# Side-chain edits in a minibinder against a chitooligosaccharide deacetylase

The target is a bacterial chitooligosaccharide deacetylase.

Target sequence: MLDLTLTFDNGPEPEVTPLVLDILARHGLKTTFFVVGEKLEEPARLDLARRAYADGHRIGNHTFTHTIPLGQMEDSAAAVEELRRTDALVARTGETRKLFRPFGGGGKLGPHLMSPSVVDFLHDRGYSCVLWNAIPRDWADPEGWVETALQQIAAQDHTLIVLHDLPTGAMDRLEEFLDRAEAAGVTFREDYPEECVPMLAGKDVVPLDPFVAAVA

Starting minibinder: KVNVKEVKKFIDNHFDFKEFQEFLRDKGYLDDFLKEKGLSKEDLDNLSPEDKKELVKLIKKILKENKIYLI

Computed backbone of the complex, before any changes:
């Protein structure tokens, strides 16, 4: 009844990602990490993404710089490069699934997420676009996010939650969150709610208009 | 030199990259960049492609130095 899929954005982070991976392994959980491509250019961070993949997690593309939402980039070629460079780096983990999560700018869904040229790239490479339906704001509320997350989970049948393996202090409460979710009757899943995946394996499942910038 | 609390509050409550640039400009955090380029505050809307890239790099540096995360 209460299904939960965990995702972690913006890593890998040497100070945090190992802690998250240790906790997930102890709980027997497989999740998805959406990684920032420029971080993978550092060998120690690439090794963390490789460890996550070897542990059975999915590794997804979260743009190269994570700085400008792709639908707000004026330079179409640069927007595609945000994906292409990260695509190449993610492949070095061994990952063959093509999972993309756009930079949402604080977790908002809207036309800032993608541009037409980005959508063309996703189509051409067979990408699935993975959005979300729960943002407990762990980065902004490291002391209160667990209670918020549990409320968000209770409000829907299948939650796709966005957490962050960043050094904000929030992940100090990760194991508590997992224990309380289990006690609340949550079933952990690895797959995503259909409503959060508007593009699946390079094919639009629903119209993308709400998530794509208009051509200027 | 950067008020971290107010920058985090802006990012958390409202994120549009152009509006974020304007916020940073209005708080004076881009003053050195504008002075070095010989530009006024209004020139942020009309930067050359190269100056836009430099501005993005500066913003990333400001965020990194202050441990502020774009989400």
């Amino acid at each position: 009844m209460l299904d939960l899929t965990l995702t972690f954005d913006n890593g890998p982070e040497p100070e945090v990602t190992p802690l998250v991976l240790d906790i997930l392994a102890r709980h027997g959980l497989k999740t998805t990490f959406f990684v920032v491509g420029e971080k993978l250019e550092e060998p120690a961070r690439l090794d963390l993404a490789r460890r996550a993949y070897a542990d059975g997690h999915r590794i997804g593309n979260h743009t190269f710089t994570h700085t400008i939402p792709l639908g707000q980039m004026e330079d179409s070629a640069a927007a595609v490069e945000e994906l292409r460079r990260t695509d190449a780096l993610v492949a070095r983990t061994g990952e063959t699934r093509k999972l993309f999560r756009p930079f949402g700018g604080g977790g908002k869904l809207g036309p800032h997420l993608m541009s037409p040229s980005v959508v063309d790239f996703l189509h051409d490479r067979g990408y699935s676009c993975v959005l979300w339906n729960a943002i407990p704001r762990d980065w902004a509320d490291p002391e209160g996010w667990v209670e918020t997350a549990l409320q968000q989970i209770a409000a829907q049948d299948h939650t796709l939650i966005v957490l962050h393996d960043l050094p904000t202090g929030a992940m100090d409460r990760l194991e508590e969150f997992l224990d309380r979710a289990e006690a609340a009757g949550v079933t952990f899943r690895e797959d995503y709610p259909e409503e959060c995946v508007p593009m699946l394996a390079g094919k639009d499942v629903v119209p993308l208009d709400p998530f794509v910038a208009a051509v200027a | 030199k950067v008020n971290v609390k107010e920058v985090k509050k802006f990012i958390d409550n409202h994120f549009d990259f152009k509006e974020f640039q304007e916020f940073l400009r209005d708080k004076g955090y881009l003053d050195d960049f504008l002075k070095e380029k010989g530009l006024s505050k209004e020139d942020l809307d009309n930067l050359s492609p190269e100056d836009k890239k430099e501005l993005v790099k500066l913003i990333k540096k400001i965020l990194k130095e202050n441990k502020i995360y774009l989400i």

All structures and binding outcomes described here come from computation, and none has been measured.

## 1. F15Y and F17W

With F15Y in a binder loop and F17W in helix 2, the modelled interface improves over the starting design. Tyr15 lies against the target's Pro69, Phe103 and Gly105, as phenylalanine did, and adds a hydrogen bond to the backbone of Thr67. Trp17 keeps its predecessor's packing against target Thr67 and Ile68 and its backbone hydrogen bond to Gln72. The new hydroxyl and the broader indole ring could each help, but their effects are not separated. Both edits enter the baseline.

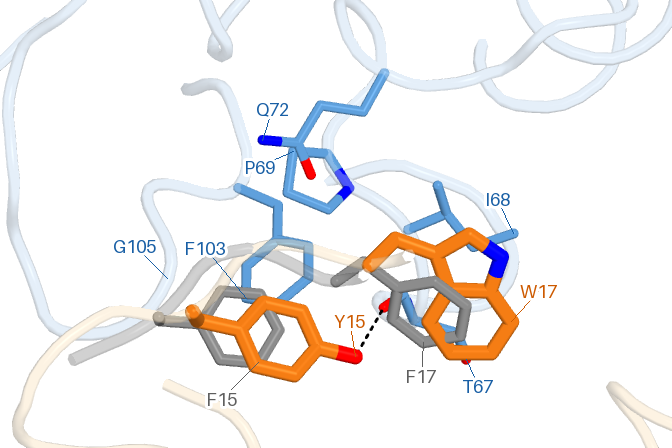
F15Y and F17W near Thr67, Pro69, Gln72 and Phe103, with old side chains in gray, new ones in orange and target residues in blue. Only one of the repeated predictions is pictured each time, with dashes for its possible hydrogen bonds; the description keeps to bonds found in a majority of the models.

## 2. L70G

Replacing Leu70 with glycine in the binder's C-terminal loop makes the modelled interface deteriorate sharply. Leucine rests against target Thr67, while its backbone hydrogen-bonds to Asn10 and His66. The glycine variant cannot be placed on the target with confidence. Although glycine could in principle form the same backbone bonds, it offers no nonpolar side chain and is more flexible, so leucine probably helps hold the loop in position. Leu70 stays.

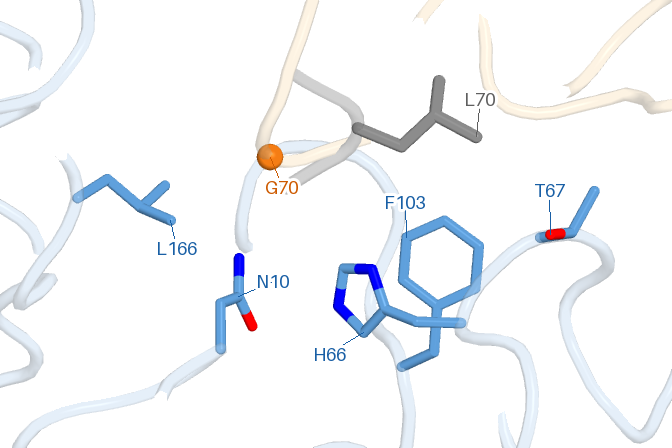
L70G laid onto the baseline's pose, near target Asn10, His66, Thr67 and Phe103.

## 3. Y69W and L70E

When Y69W and L70E are made together in that loop, the modelled interface deteriorates severely. In the baseline, Tyr69 covers the target's Leu166, Pro167 and Thr168, next to the contacts made by Leu70. No reliable binding mode emerges for the variant. Tryptophan may be too bulky, or glutamate's charge may be costly where a hydrocarbon used to sit. Neither edit can be singled out, and both are dropped.

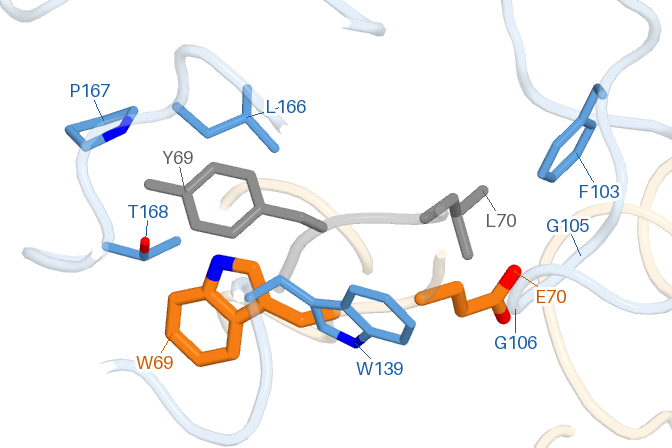
Y69W and L70E laid onto the baseline's pose, near target Phe103, Trp139, Leu166 and Pro167.

## 4. I71A

The modelled interface improves when I71A shortens the binder's last residue. Alanine still meets the target's Trp139 and His164, the same partners that isoleucine had. A methyl group thus seems sufficient here, and the branched side chain may have been a tight fit between those rings, although the contacts alone do not explain the gain. Ala71 joins Tyr15 and Trp17 in the baseline.

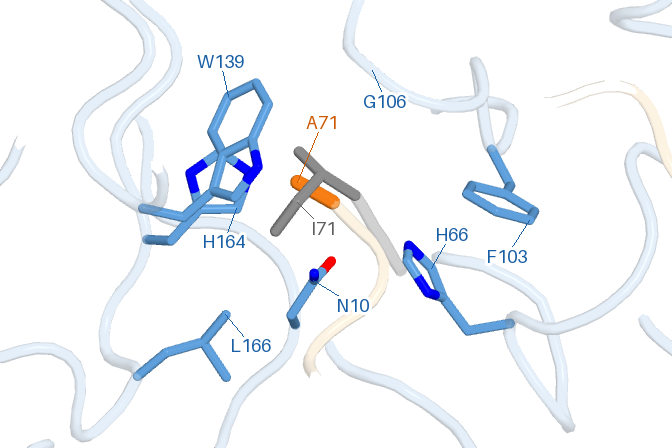
I71A among target residues including Trp139, His164 and Leu166.

## 5. K60I

K60I, in helix 5, causes a large deterioration of the modelled interface. Binder Lys60 forms a salt bridge with target Glu38 and also lies against Thr67. With isoleucine, the position of the binder becomes uncertain. Lysine appears to suit the site because its long aliphatic stem can pack while its charged tip reaches the carboxylate. Isoleucine is shorter and has no charge to offer. The baseline keeps Lys60.

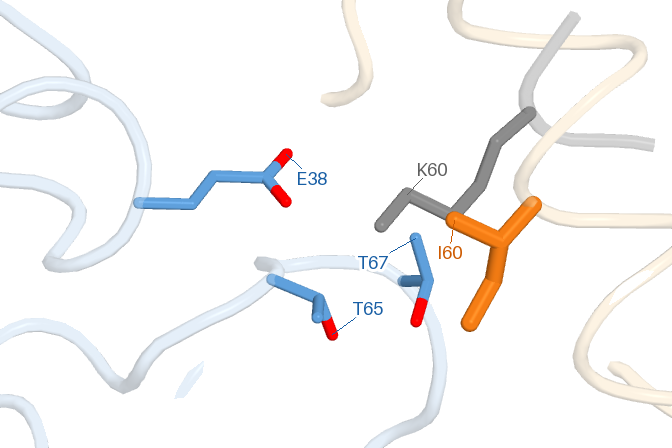
K60I beside target Glu38, Thr65 and Thr67.

## 6. D43E and K52Q

Combining D43E in helix 4 with K52Q in helix 5, this design sees the modelled interface deteriorate. Binder position 43 has no lasting contact with the target as either aspartate or glutamate. Lys52, however, pairs with target Glu74 in a salt bridge, and neutral glutamine finds no stable partner. The lost ion pair is the likelier cause, though this design alone cannot establish that. Neither edit is retained.

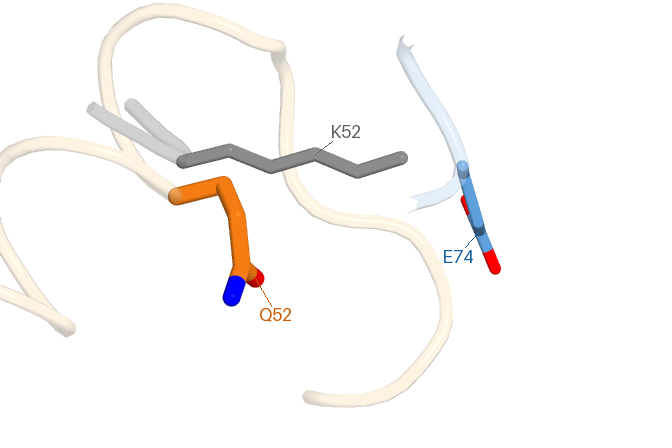
K52Q near target Glu74.

## 7. Y15L and D16N

The neighbouring loop edits Y15L and D16N make the modelled interface deteriorate markedly. Leu15 touches target Gly105 and forms a backbone hydrogen bond to Gln72, but it lacks tyrosine's packing on Pro69 and Phe103 and its bond to the Thr67 backbone. Binder Asp16 hydrogen-bonds to target Gln72, whereas asparagine only grazes it. Both positions give up contacts, so the cause is ambiguous from this design alone. The baseline is unchanged.

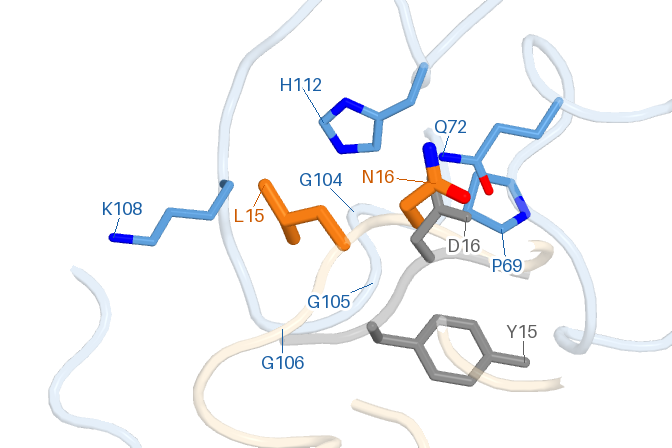
Y15L and D16N near target Pro69, Gln72, Gly105 and Lys108.

## 8. D16N

With D16N alone, the modelled interface holds roughly steady. Asn16 again loses the hydrogen bond to target Gln72. Nearby, binder Asp12 trades a backbone hydrogen bond to target Arg137 for packing against it, and binder Asn13 gains a backbone hydrogen bond to target Lys108. The Asp16 bond therefore seems dispensable, which points to Y15L as the main source of the loss in design 7. D16N brings no advantage and is not adopted.

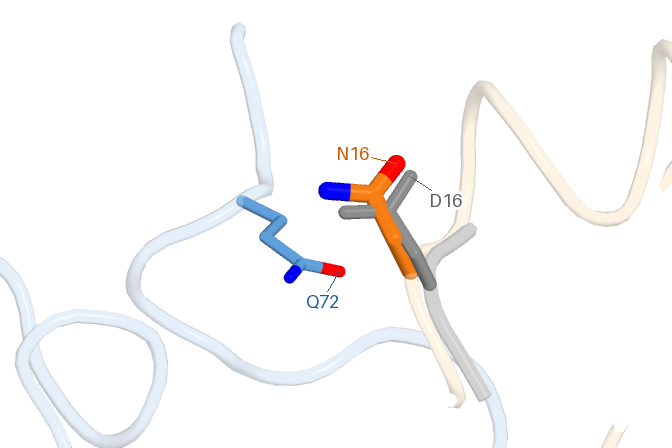
D16N next to target Gln72.

## 9. V56Y and L70Q

A steep deterioration of the modelled interface follows V56Y in helix 5 together with L70Q. In the current baseline, Val56 only brushes target Thr67 and Ile68, while Leu70 rests on Phe103 and makes a backbone hydrogen bond to Asn10. The variant has no dependable placement. A polar amide may be a poor partner for the Phe103 ring, and tyrosine may crowd the space that valine occupied. These possibilities remain unresolved, and both edits are discarded.

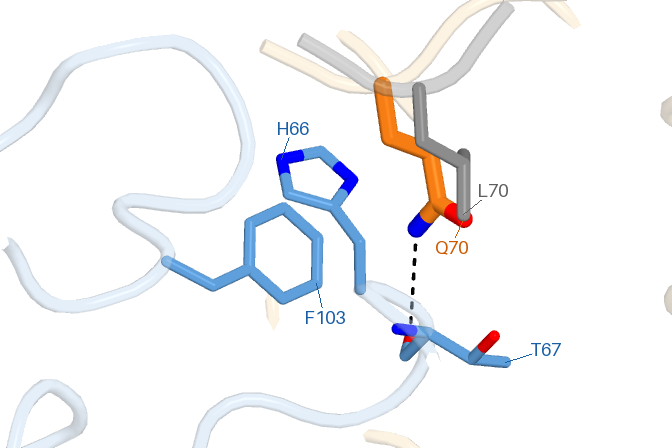
L70Q beside target His66, Thr67 and Phe103.

## 10. Y15M

On changing the loop residue Tyr15 to methionine, the modelled interface deteriorates greatly. Met15 makes only a glancing contact with target Gly105, losing the packing on Pro69 and Phe103 and the hydrogen bond to the Thr67 backbone. Binder Asp12 also loses its hydrogen bond to target Trp139. Together with the leucine result, this suggests that hydrophobicity is not enough: a flat aromatic ring, as in phenylalanine or tyrosine, seems needed to span this patch. Tyr15 is kept.

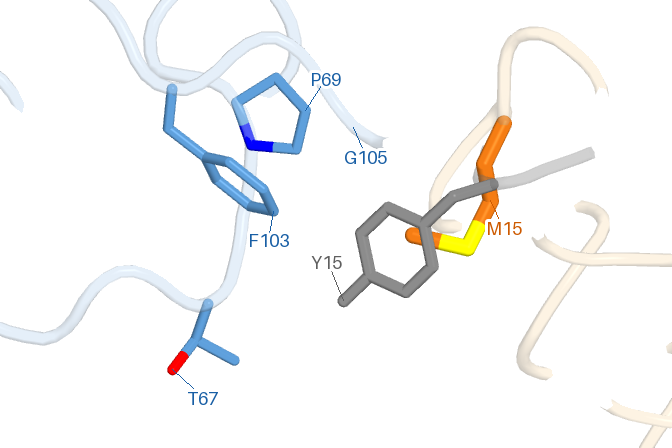
Y15M near target Thr67, Pro69, Phe103 and Gly105.

## 11. L34F

Under L34F, in helix 3, the modelled interface improves. Neither leucine nor phenylalanine makes a persistent contact with the target, and the only change elsewhere is that binder Asp12 loses a backbone hydrogen bond to target Arg137. The contacts do not account for the result. The larger ring might steady the packing of the binder's own helices, but that is conjecture. Phe34 is carried forward with Tyr15, Trp17 and Ala71.

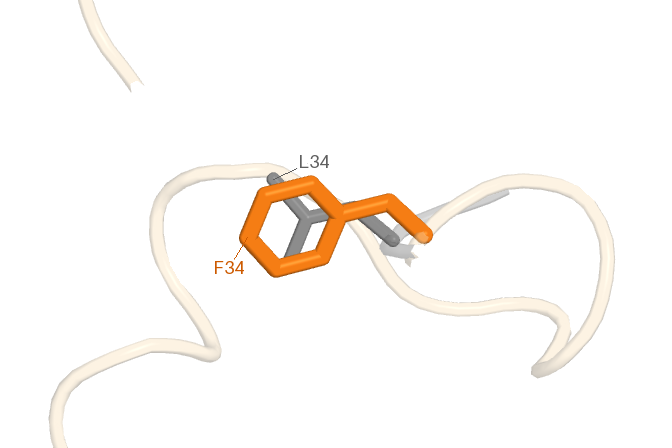
L34F, with no target residue close enough to be drawn.

## 12. D16Q and W17V

D16Q and W17V, where the loop enters helix 2, leave the modelled interface much deteriorated. Gln16 preserves the hydrogen bond to target Gln72. Val17 keeps the backbone bond to Gln72 and the contact with Ile68, but no longer packs against Thr67 as tryptophan and phenylalanine both did. Since position 16 tolerated asparagine, the smaller side chain at 17 is the more plausible cause, although it is not tested alone. The baseline retains Asp16 and Trp17.

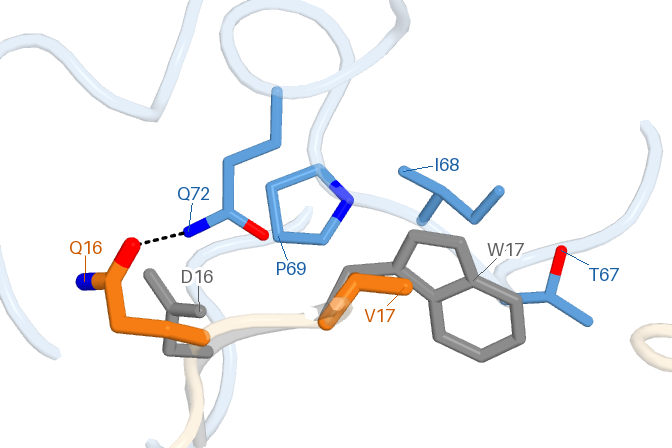
D16Q and W17V near target Thr67, Ile68, Pro69 and Gln72.

## 13. Y69E

The modelled interface deteriorates heavily with Y69E in the C-terminal loop. Glu69 abandons tyrosine's packing on target Leu166, Pro167 and Thr168. It forms a salt bridge with target Lys39, but also comes close to the like charge of target Glu13.

The disturbance spreads. Binder Asp12 and Lys60 lose their salt bridges to Arg137 and Glu38, respectively, and Trp17 leaves Thr67. Binder Asp12 gains a backbone hydrogen bond to target Arg137, His14 a hydrogen bond to Lys108, and Val56 packing on Ile68, evidently without making up the loss. The tyrosine ring probably helps seat the whole binder, and it remains in the baseline.

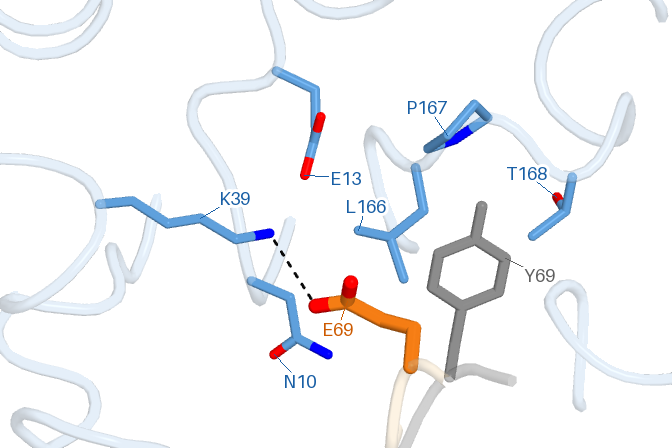
Y69E near target Glu13, Lys39, Leu166, Pro167 and Thr168.

## 14. K52Q

Made on its own, K52Q causes the modelled interface to deteriorate. As in design 6, the salt bridge from helix 5 to target Glu74 disappears, and glutamine forms nothing lasting in its place. This edit is therefore enough to explain the earlier decline without D43E. The penalty is milder than that of K60I, suggesting that this ion pair plays a supporting role. Lys52 is retained.

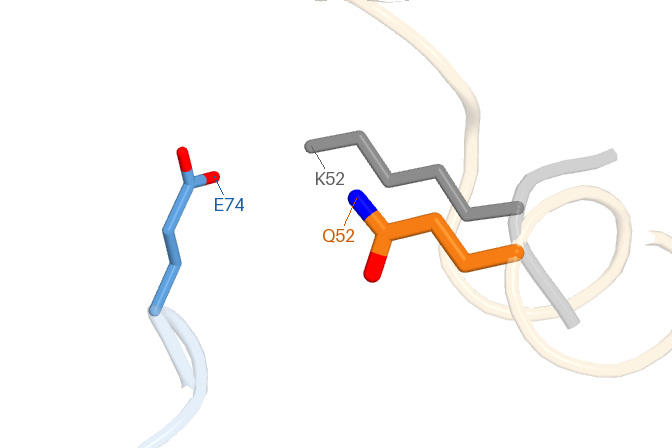
K52Q beside target Glu74.

## 15. K57E

Reversing a charge on helix 5 with K57E leaves the modelled interface essentially unchanged. Neither side chain engages the target consistently. The contrast with binder Lys52 and Lys60 suggests that the lysines on this helix matter through specific pairing with target carboxylates, more than through their contribution to net charge. The edit is not carried forward.

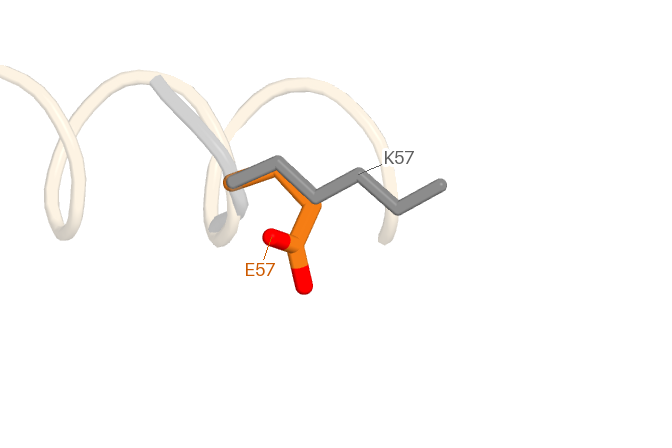
K57E, with no target residue near enough to be shown.

## 16. V56S and L70F

When V56S in helix 5 accompanies L70F in the C-terminal loop, the modelled interface deteriorates substantially. Ser56 lightly touches target Ile68 and loses valine's marginal contact with Thr67. Phe70 packs against target Thr67 and Phe103 and keeps the backbone hydrogen bond to Asn10, but not the one to His66.

Elsewhere, binder Asp12 exchanges its salt bridge with target Arg137 for a backbone hydrogen bond, Lys60 loses its salt bridge to Glu38, and Tyr69 slips off Pro167, while Lys52 gains packing on Glu74. The larger ring may displace the binder, but the serine could also contribute. Both edits are set aside.

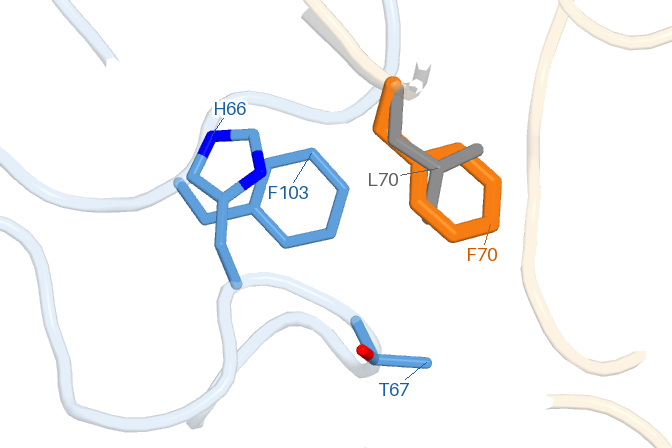
L70F beside target His66, Thr67 and Phe103.

## 17. I11V

Trimming Ile11 to valine in helix 1 makes little difference to the modelled interface. Neither residue has a sustained contact with the target. Binder Asp12 loses its salt bridge to target Arg137, but gains a backbone hydrogen bond to it and packing on Ala140, while binder Asn13 also hydrogen-bonds to Arg137. These exchanges may roughly cancel. The baseline keeps Ile11.

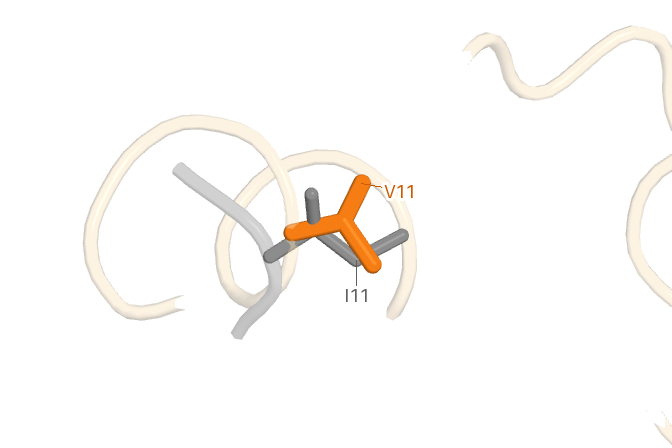
I11V, with no target residue within range of the drawing.

## The final design and what the target favors

The best design is design 11, which carries F15Y, F17W, L34F and I71A. Its modelled interface is greatly improved over the start and is predicted with confidence.

Final sequence: KVNVKEVKKFIDNHYDWKEFQEFLRDKGYLDDFFKEKGLSKEDLDNLSPEDKKELVKLIKKILKENKIYLA

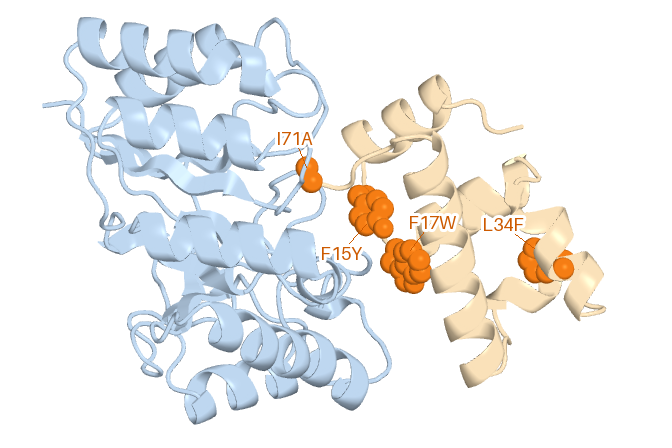
The final complex, with the target in pale blue, the binder in pale orange and side chains that differ from the start as orange spheres.

The predictions favor aromatic side chains at binder positions 15 and 17. Tyr15 spans target Pro69, Phe103 and Gly105 and hydrogen-bonds to the Thr67 backbone, while Trp17 covers Thr67 and Ile68. At the C-terminus, they favor Tyr69 against target Leu166, Pro167 and Thr168, Leu70 against Phe103 with its backbone bonded to Asn10 and His66, and a small residue at 71 against Trp139 and His164.

Charge is favored where it meets a specific partner: binder Lys60 with target Glu38, and Lys52 with Glu74. Binder Asp12 also pairs with target Arg137, although it is never edited and that salt bridge can be traded for other contacts. Positions 11, 16 and 57 tolerate the single edits tried, and Phe34 helps without touching the target.

The predictions argue against aliphatic residues at 15 and probably 17, an acid at 69, and uncharged replacements for Lys52 or Lys60. Leu70 is best left in place, since every design that changes it has a far poorer modelled interface, though only glycine is tested alone.